Client: The target is a KTSC domain-containing protein from Chitinophagaceae, possibly just one domain of it.

Its sequence: MEQTFELLVDKVPYRVTAEPFSFNEETRYRVTYNGGDDHIFYYDPSLGRLAPIDDDAGTMPDSLEVAIAERLQGKR

The starting antibody Fv: VH: EVQLVQSGAEVKKPGESLRISCKGSGYTFTNSYITWVRQMPGKGLEWMGRINPGSSNTNYSPSFQGHVTISADKSISTAYLQWSSLKASDTAMYYCARSESPDDIFLDYWGQGTLVTVSS VL: DIQMTQSPSSLSASVGDRVTITCRASQSIRSFLNWYQQKPGKAPKLLIYAASNLESGVPSRFSGSGSGTDFTLTISSLQPEDFATYYCQQTYNSPSWTFGQGTKVEIK

Folding the sequences together gives this model.
């Protein structure tokens, strides 16, 4: 189910939309923030959390990536 | 060190095409959106649109959708603003801008501007 | 689109005056608001981002406040280099981020 939430990361506000979808029997998230490109988040076993797949959408700061992962996983 | 250098002033007639450029240096060009801002003579700032040079994803203000084309050539770190048919009302200063932030929610680096004059 | 209305459109002030410029959004934009300064013949310069955060290198006499629909830029003691036009910008409703119409601060 699509979620929309706001984060404050390093004093910068972000409007984040995350849409879950199924890929090979696992849940992934199509994440956008501030109307930007889609970032696909999946569970990365090496990090032990959700993380974005490398793609053409560009990079995001580690602090924002972690904040989004924490929110989607209910860790706040 | 971060610089946005725009192409020079243009004098054109209505109906002519035009492409102006914005070259970025001092940062990884594909890590930031390039935003275009119009300022008509004696008027305020107008957000026109932006492009992610890495993905080519482009967002337009409704006021400019279909009137201008924003594009980029990441191999030469350059963004473009283009008209297929200029109008006299396109006479304005055009700025490109970018942000240190990942999604340009504020614009802390600006080009010097390109004056476009469209008159008969 | 979210409409941004600045008040006043222009004002005259003396060096040392406290100057207050307001910006009102047609709907809540939370804290997604920036302030820019523009001098004649120059590109705009970012002063304040996210309503109240001072950009690096901007003098501390500049401050921003507000959230929701009503925002204020304050110059605590106006200096000669502060005579310029000031713009607010909302970045809440992408992709159509809009500027206010500007406030010109002139020498009295």
């Amino acid at each position: 189910m699509e979620q929309t939430f706001e984060l404050l990361v390093d004093k910068v506000p972000y409007r984040v939309t995350a849409e879950p979808f199924s890929f090979n029997e696992e849940t992934r998230y199509r994440v956008t923030y501030n109307g930007g490109d889609d970032h696909i988040f999946y569970y990365d076993p090496s990090l032990g959390r959700l993380a974005p797949i490398d793609d053409d959408a560009g990079t995001m700061p580690d602090s924002l990536e972690v904040a989004i992962a924490e929110r989607l996983q209910g860790k706040r | 060190e971060v610089q946005l250098v725009q192409s020079g002033a243009e004098v054109k007639k209505p109906g002519e095409s035009l492409r102006i450029s914005c070259k970025g240096s001092g940062y990884t060009f594909t890590n930031s959106y390039i935003t275009w801002v119009r300022q008509m003579p004696g008027k305020g700032l107008e957000w026109m649109g932006r492009i992610n040079p890495g993905s080519s994803n482009t967002n337009y203000s409704p006021s400019f959708q279909g009137h201008v084309t924003i594009s980029a050539d990441k191999s030469i770190s350059t963004a473009y603003l283009q008209w297929s048919s200029l109008k006299a009302s396109d006479t304005a200063m055009y700025y490109c801008a970018r942000s240190e932030s990942p999604d340009d929610i504020f614009l802390d680096y600006w080009g010097q501007g390109t004056l476009v004059t469209v008159s008969s | 689109d979210i409409q941004m209305t600045q008040s006043p459109s222009s004002l005259s002030a003396s060096v040392g005056d406290r100057v207050t410029i307001t910006c009102r959004a047609s709907q809540s934009i939370r804290s997604f608001l920036n302030w820019y300064q523009q001098k004649p013949g120059k590109a705009p310069k970012l002063l304040i981002y996210a309503a109240s955060n001072l950009e690096s290198g901007v003098p501390s006499r500049f401050s921003g406040s507000g959230s929701g629909t009503d925002f204020t830029l304050t110059i605590s003691s106006l200096q000669p280099e502060d005579f310029a036009t000031y713009y607010c910008q909302q970045t809440y409703n992408s992709p159509s981020w809009t500027f206010g119409q500007g406030t010109k601060v002139e020498i009295k």

Where does the antibody sit?

Consultant: Across strand residues such as E6, V12, P13, Y14 and R15, and a loop running from N34 to D37. The light chain mainly covers the strands, and the heavy chain the loop. Target residues have no prefix, while H: and L: mark the heavy and light chains, each numbered sequentially. All structures and binding effects here are computed rather than measured.

Client: L:R30, in CDR-L1, lies against E6 and forms a salt bridge with it. Assume L:R30W is introduced. Is binding predicted to drop?

Consultant: No, it is predicted to rise, and the edit is kept. Tryptophan spreads across E6, L7, L8 and P13. Covering this largely nonpolar patch probably outweighs losing the salt bridge and a hydrogen bond from H:N52 to the A57 backbone.

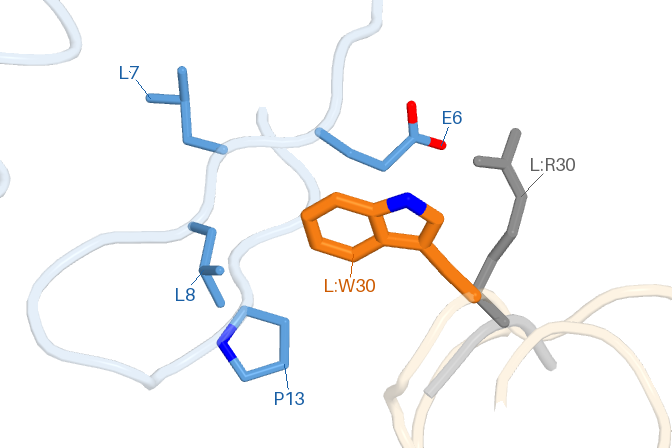
L:R30W beside E6, L7, L8 and P13, with the old side chain gray, the new one orange and target residues blue. Only one of the repeated predictions is pictured each time, with dashes for its possible hydrogen bonds; the text follows the consensus of the predictions, so the two can differ.

Client: In CDR-H2, H:R50 hydrogen-bonds to the backbone of N34 and G35, and H:N57 to D37. Compared with the running best, does H:R50K+H:N57P improve binding?

Consultant: No, predicted binding declines sharply, and no reliable placement emerges. Lysine may fail to reproduce arginine's hydrogen bonds, or proline may distort the CDR; this trial cannot separate the two.

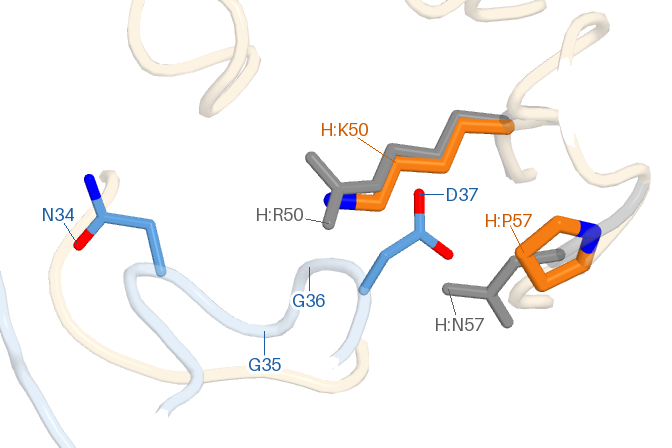
H:R50K+H:N57P laid onto the earlier pose, near N34, G35, G36 and D37.

Client: H:D103, in CDR-H3, touches target Y14 and Y33 and hydrogen-bonds to N34. L:N53, in CDR-L2, touches K11 and bonds to its backbone. Would H:D103I+L:N53Y bind better or worse?

Consultant: Neither; the prediction is about the same, so the running best stands. Isoleucine meets V12 and tyrosine rests on K11. Nonpolar contact may roughly repay the lost hydrogen bonds.

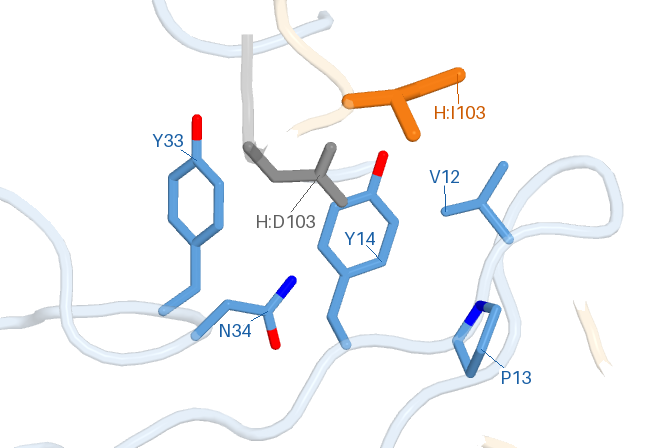
H:D103I among target V12, P13, Y14, Y33 and N34.

Client: H:D103G+L:W30R removes that same aspartate and the tryptophan covering E6, L7, L8 and P13. Does it strengthen the hold?

Consultant: No, predicted binding stays roughly where it is, and L:W30 remains. Arginine regains its E6 salt bridge, while glycine only grazes target Y33 and N34. Given the first trial, glycine may be offsetting the loss of tryptophan, but the contacts do not show how.

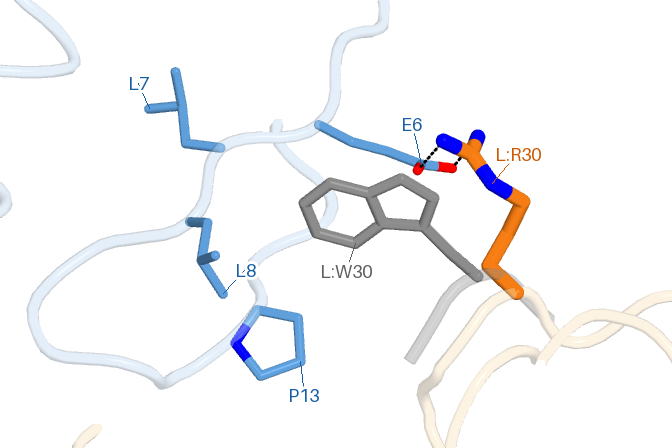
L:W30R beside E6, L7, L8 and P13.

Client: H:Y33, in CDR-H1, bonds to the D37 backbone, and L:A50, in CDR-L2, sits against P13. Consider H:Y33N+L:A50F. Does it raise, lower or preserve binding?

Consultant: It lowers predicted binding greatly, leaving the antibody's position uncertain. Phenylalanine may be too large for the space by P13, and asparagine too short to reach D37.

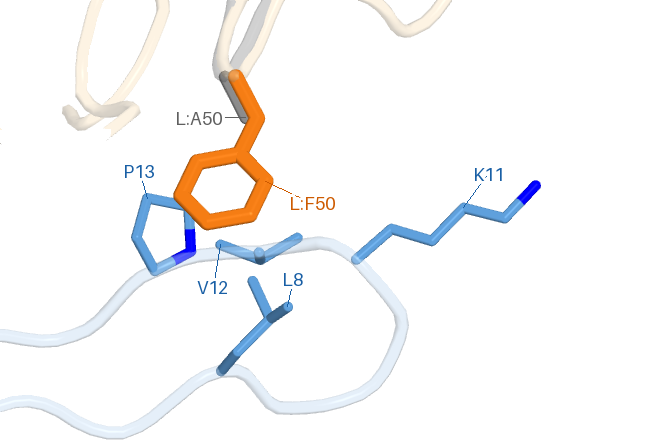
L:A50F laid onto the earlier pose, near L8, K11, V12 and P13.

Client: H:N31, in CDR-H1, just brushes T59, while H:R50 holds the backbone of N34 and G35. Does H:N31M+H:R50Y do anything to binding at all?

Consultant: Yes, it is predicted to weaken it. Methionine still only brushes T59. Tyrosine bonds to G35 but not N34, while H:Y33 gains contact with G36 and H:N59 bonds to the G35 backbone. The cost could come from the lost N34 bond or a poorly buried methionine.

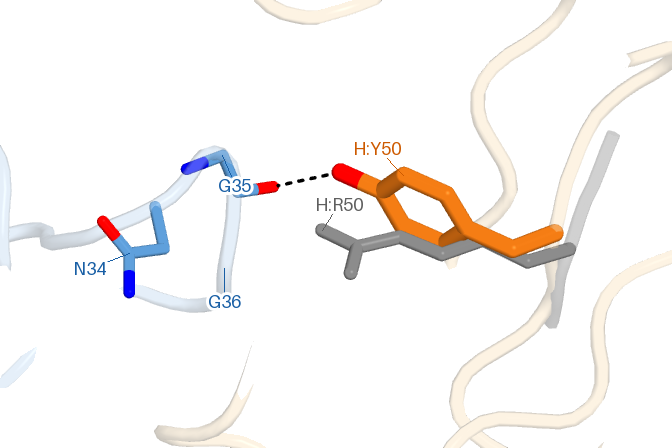
H:R50Y beside N34, G35 and G36.

Client: H:D104, in CDR-H3, has no lasting target contact, and framework residue L:Y49 hardly reaches V12. Suppose H:D104P+L:Y49W is introduced. Is binding predicted to drop?

Consultant: No, it is predicted to rise, and both edits join L:R30W in the running best. Tryptophan lies against K11 and V12, and proline grazes V12, although H:N57 loses its D37 hydrogen bond and H:I105 its P13 contact. The larger ring probably buries more surface, and proline may stiffen CDR-H3, but neither effect is isolated.

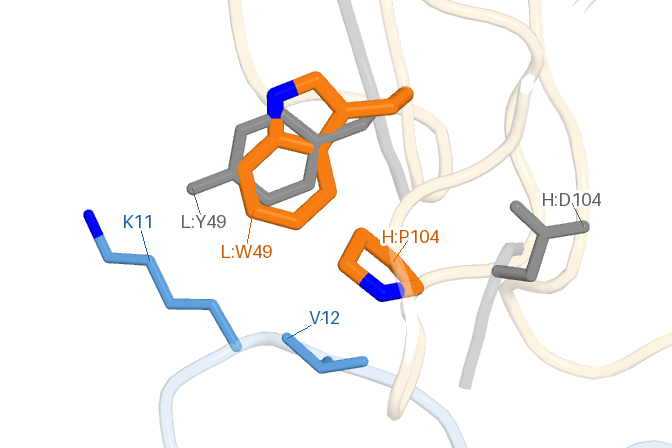
H:D104P+L:Y49W beside K11 and V12.

Client: L:Y92, in CDR-L3, contacts E6 and R15, hydrogen-bonding to E6 and, through its own backbone, to R15. L:A50 rests on P13. Does L:A50L+L:Y92R improve on the running best?

Consultant: No, computed binding falls steeply, with no dependable arrangement of the complex. Leucine may crowd P13, while arginine gives up the aromatic ring and could bring positive charge close to R15.

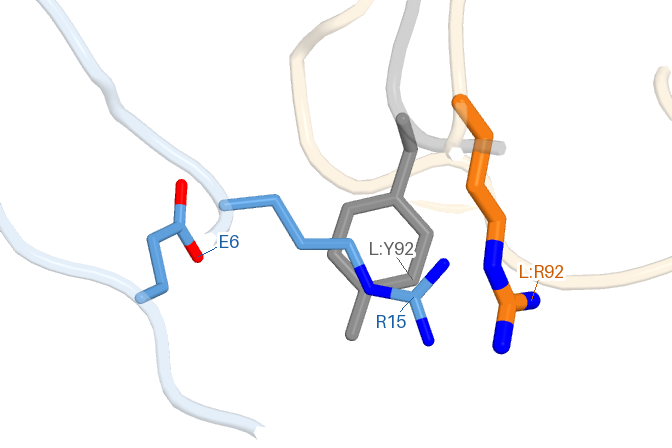
L:Y92R with E6 and R15.

Client: In CDR-H2, H:N57 now leans on D37, and H:N59 skims G35. Would H:N57T+H:N59Y bind better or worse?

Consultant: Worse, by prediction. Threonine scarcely meets D37, though tyrosine hydrogen-bonds to it. H:Y33 gains a bond to the D37 backbone and H:I105 touches P13, but H:R50 loses its N34 bond and L:Y92 its packing against E6. The losses apparently outweigh the gains.

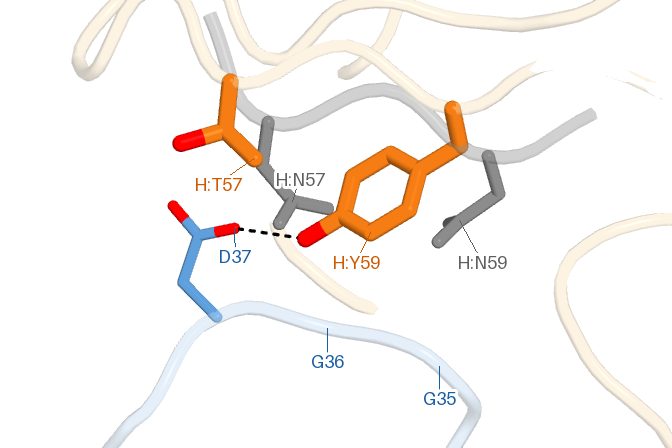
H:N57T+H:N59Y beside G35, G36 and D37.

Client: In the running best, H:D103 touches Y14 and bonds to N34. Does H:D103T alone strengthen the hold?

Consultant: No, modelled binding stays about level. Threonine contacts V12 and Y14, and H:I105 regains P13, perhaps making up for the missing N34 bond.

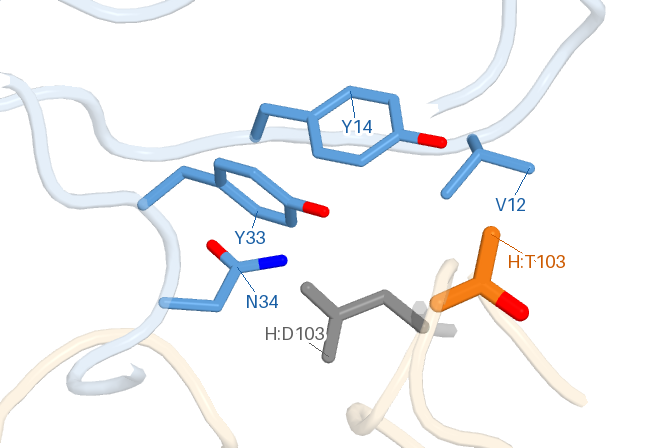
H:D103T among target V12, Y14, Y33 and N34.

Client: Consider H:D103S, replacing the same aspartate by Y14 and N34. Does it raise, lower or preserve binding?

Consultant: It preserves predicted binding, so aspartate stays. Serine keeps the Y14 contact, H:Y33 bonds to the D37 backbone, and H:I105 meets P13. Together with threonine, this suggests that neither the charge nor the N34 bond is essential here.

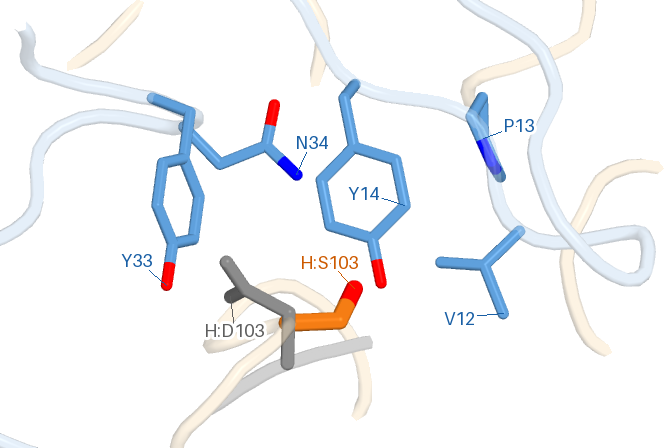
H:D103S among target V12, P13, Y14, Y33 and N34.

Client: L:F32, in CDR-L1, spans P13, Y14 and R15, while L:Y92 engages E6 and R15. Does L:F32I+L:Y92P affect binding at all?

Consultant: Yes, it weakens predicted binding severely, and the antibody shifts. Isoleucine retains only P13, and proline makes a backbone-to-backbone bond with G35. H:R50 trades its N34 bond for a salt bridge with D37, which H:Y33 also engages. Removing both rings probably takes away the flat surface resting on the strands.

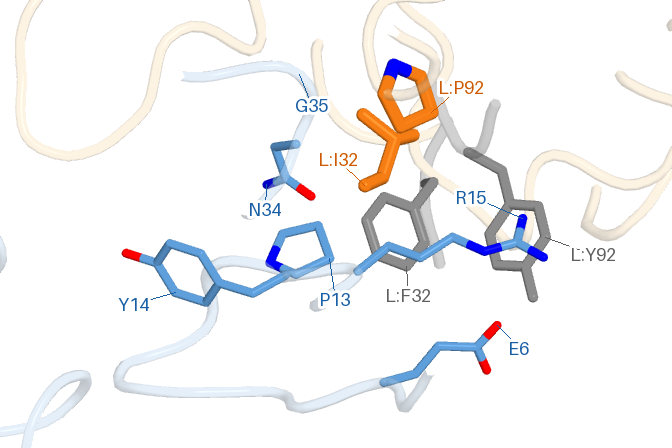
L:F32I+L:Y92P with E6, P13, Y14, R15, N34 and G35.

Client: H:D103E+L:A50L lengthens both the aspartate by Y14 and N34 and the alanine on P13. Is binding improved over the running best?

Consultant: No, it is predicted to be far weaker. Glutamate contacts target Y33 and N34, and leucine still touches P13. Heavy-chain contacts with D37 increase, but H:R50 loses N34, H:P102 loses P61 and L:W49 loses V12. Since H:103 tolerates other residues, I suspect leucine wedges the surfaces apart, though glutamate may contribute.

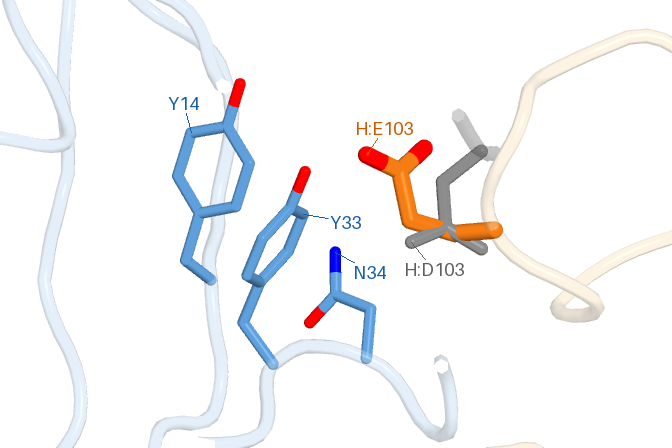
H:D103E near target Y14, Y33 and N34, with the old binder laid onto the new pose.

Client: H:R50T+H:D103E pairs that aspartate edit with replacing the arginine bonded to N34 and G35. Would it bind better or worse?

Consultant: Worse than the running best, in the prediction. Threonine makes no consistent contact, and glutamate lies against V12. H:N57 regains its D37 bond and H:I105 its P13 contact. Releasing the loop backbone is a plausible cost, though glutamate again cannot be cleared.

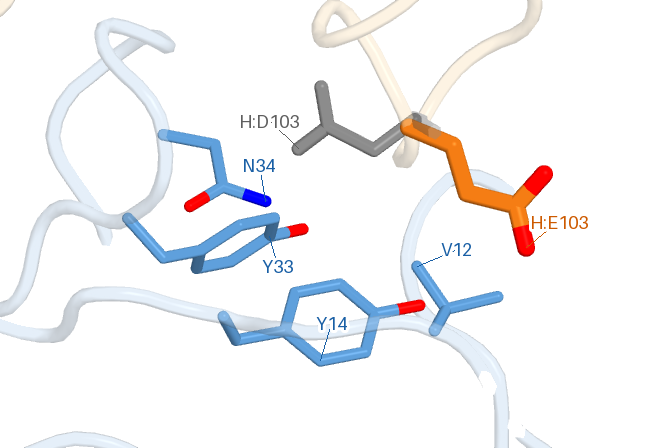
H:D103E among target V12, Y14, Y33 and N34.

Client: L:S31, in CDR-L1, makes only glancing contact with P13, and H:R50 still bonds to N34 and G35. Does H:R50Y+L:S31L strengthen the hold?

Consultant: Yes, predicted binding strengthens, and both edits are kept. Leucine covers L8 and P13, and tyrosine bonds to the G35 backbone. H:Y33 gains contacts with G36 and D37, and H:N52 with D37, while H:D103 leaves Y14 and L:Y92 packs less against E6. Because H:R50Y fares worse alongside H:N31M, leucine's nonpolar contact is the likelier benefit, but no trial isolates it.

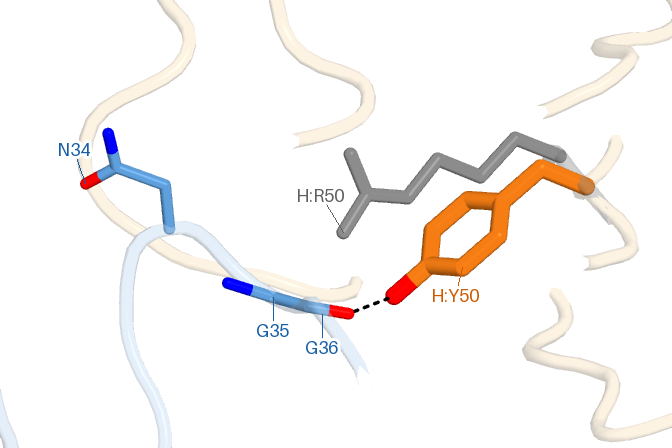
H:R50Y beside N34, G35 and G36.

Client: Which design is best overall?

Consultant: The one carrying H:R50Y+H:D104P+L:R30W+L:S31L+L:Y49W. It is predicted to bind far better than the start, with moderate confidence in the modelled interface.

Its sequence: VH: EVQLVQSGAEVKKPGESLRISCKGSGYTFTNSYITWVRQMPGKGLEWMGYINPGSSNTNYSPSFQGHVTISADKSISTAYLQWSSLKASDTAMYYCARSESPDPIFLDYWGQGTLVTVSS VL: DIQMTQSPSSLSASVGDRVTITCRASQSIWLFLNWYQQKPGKAPKLLIWAASNLESGVPSRFSGSGSGTDFTLTISSLQPEDFATYYCQQTYNSPSWTFGQGTKVEIK

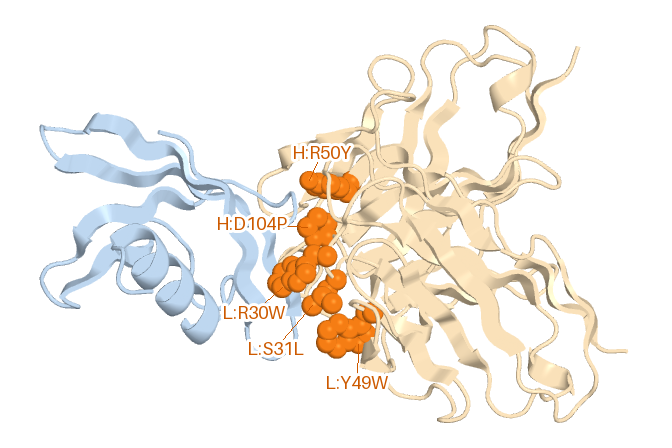
The whole final complex, with the target pale blue, the binder pale orange and side chains that differ from the start as orange spheres.

Client: What does this target want from a binder?

Consultant: The predictions favor broad nonpolar cover over L7, L8, V12 and P13, supplied by tryptophans at L:30 and L:49 and leucine at L:31. Only L:R30W shows its benefit as a single edit. They also favor keeping the aromatic L:F32 and L:Y92 by R15, and a small residue at L:50 against P13.

The loop from N34 to D37 appears to want hydrogen-bond partners: tyrosine or arginine at H:50 to reach its backbone, with H:Y33, H:N52, H:S55 and H:N57 around D37. CDR-H3 fills the space between, with H:P102 on P61, H:P104 on G35, H:I105 on N34 and H:F106 on V12, while H:103 accepts aspartate, serine or threonine about equally.

The predictions argue against bulk at L:50, removing the rings at L:32, L:92 or H:33, lysine or threonine at H:50, proline or threonine at H:57, and glutamate at H:103. Each of those warnings comes from paired edits, so the individual blame remains an inference.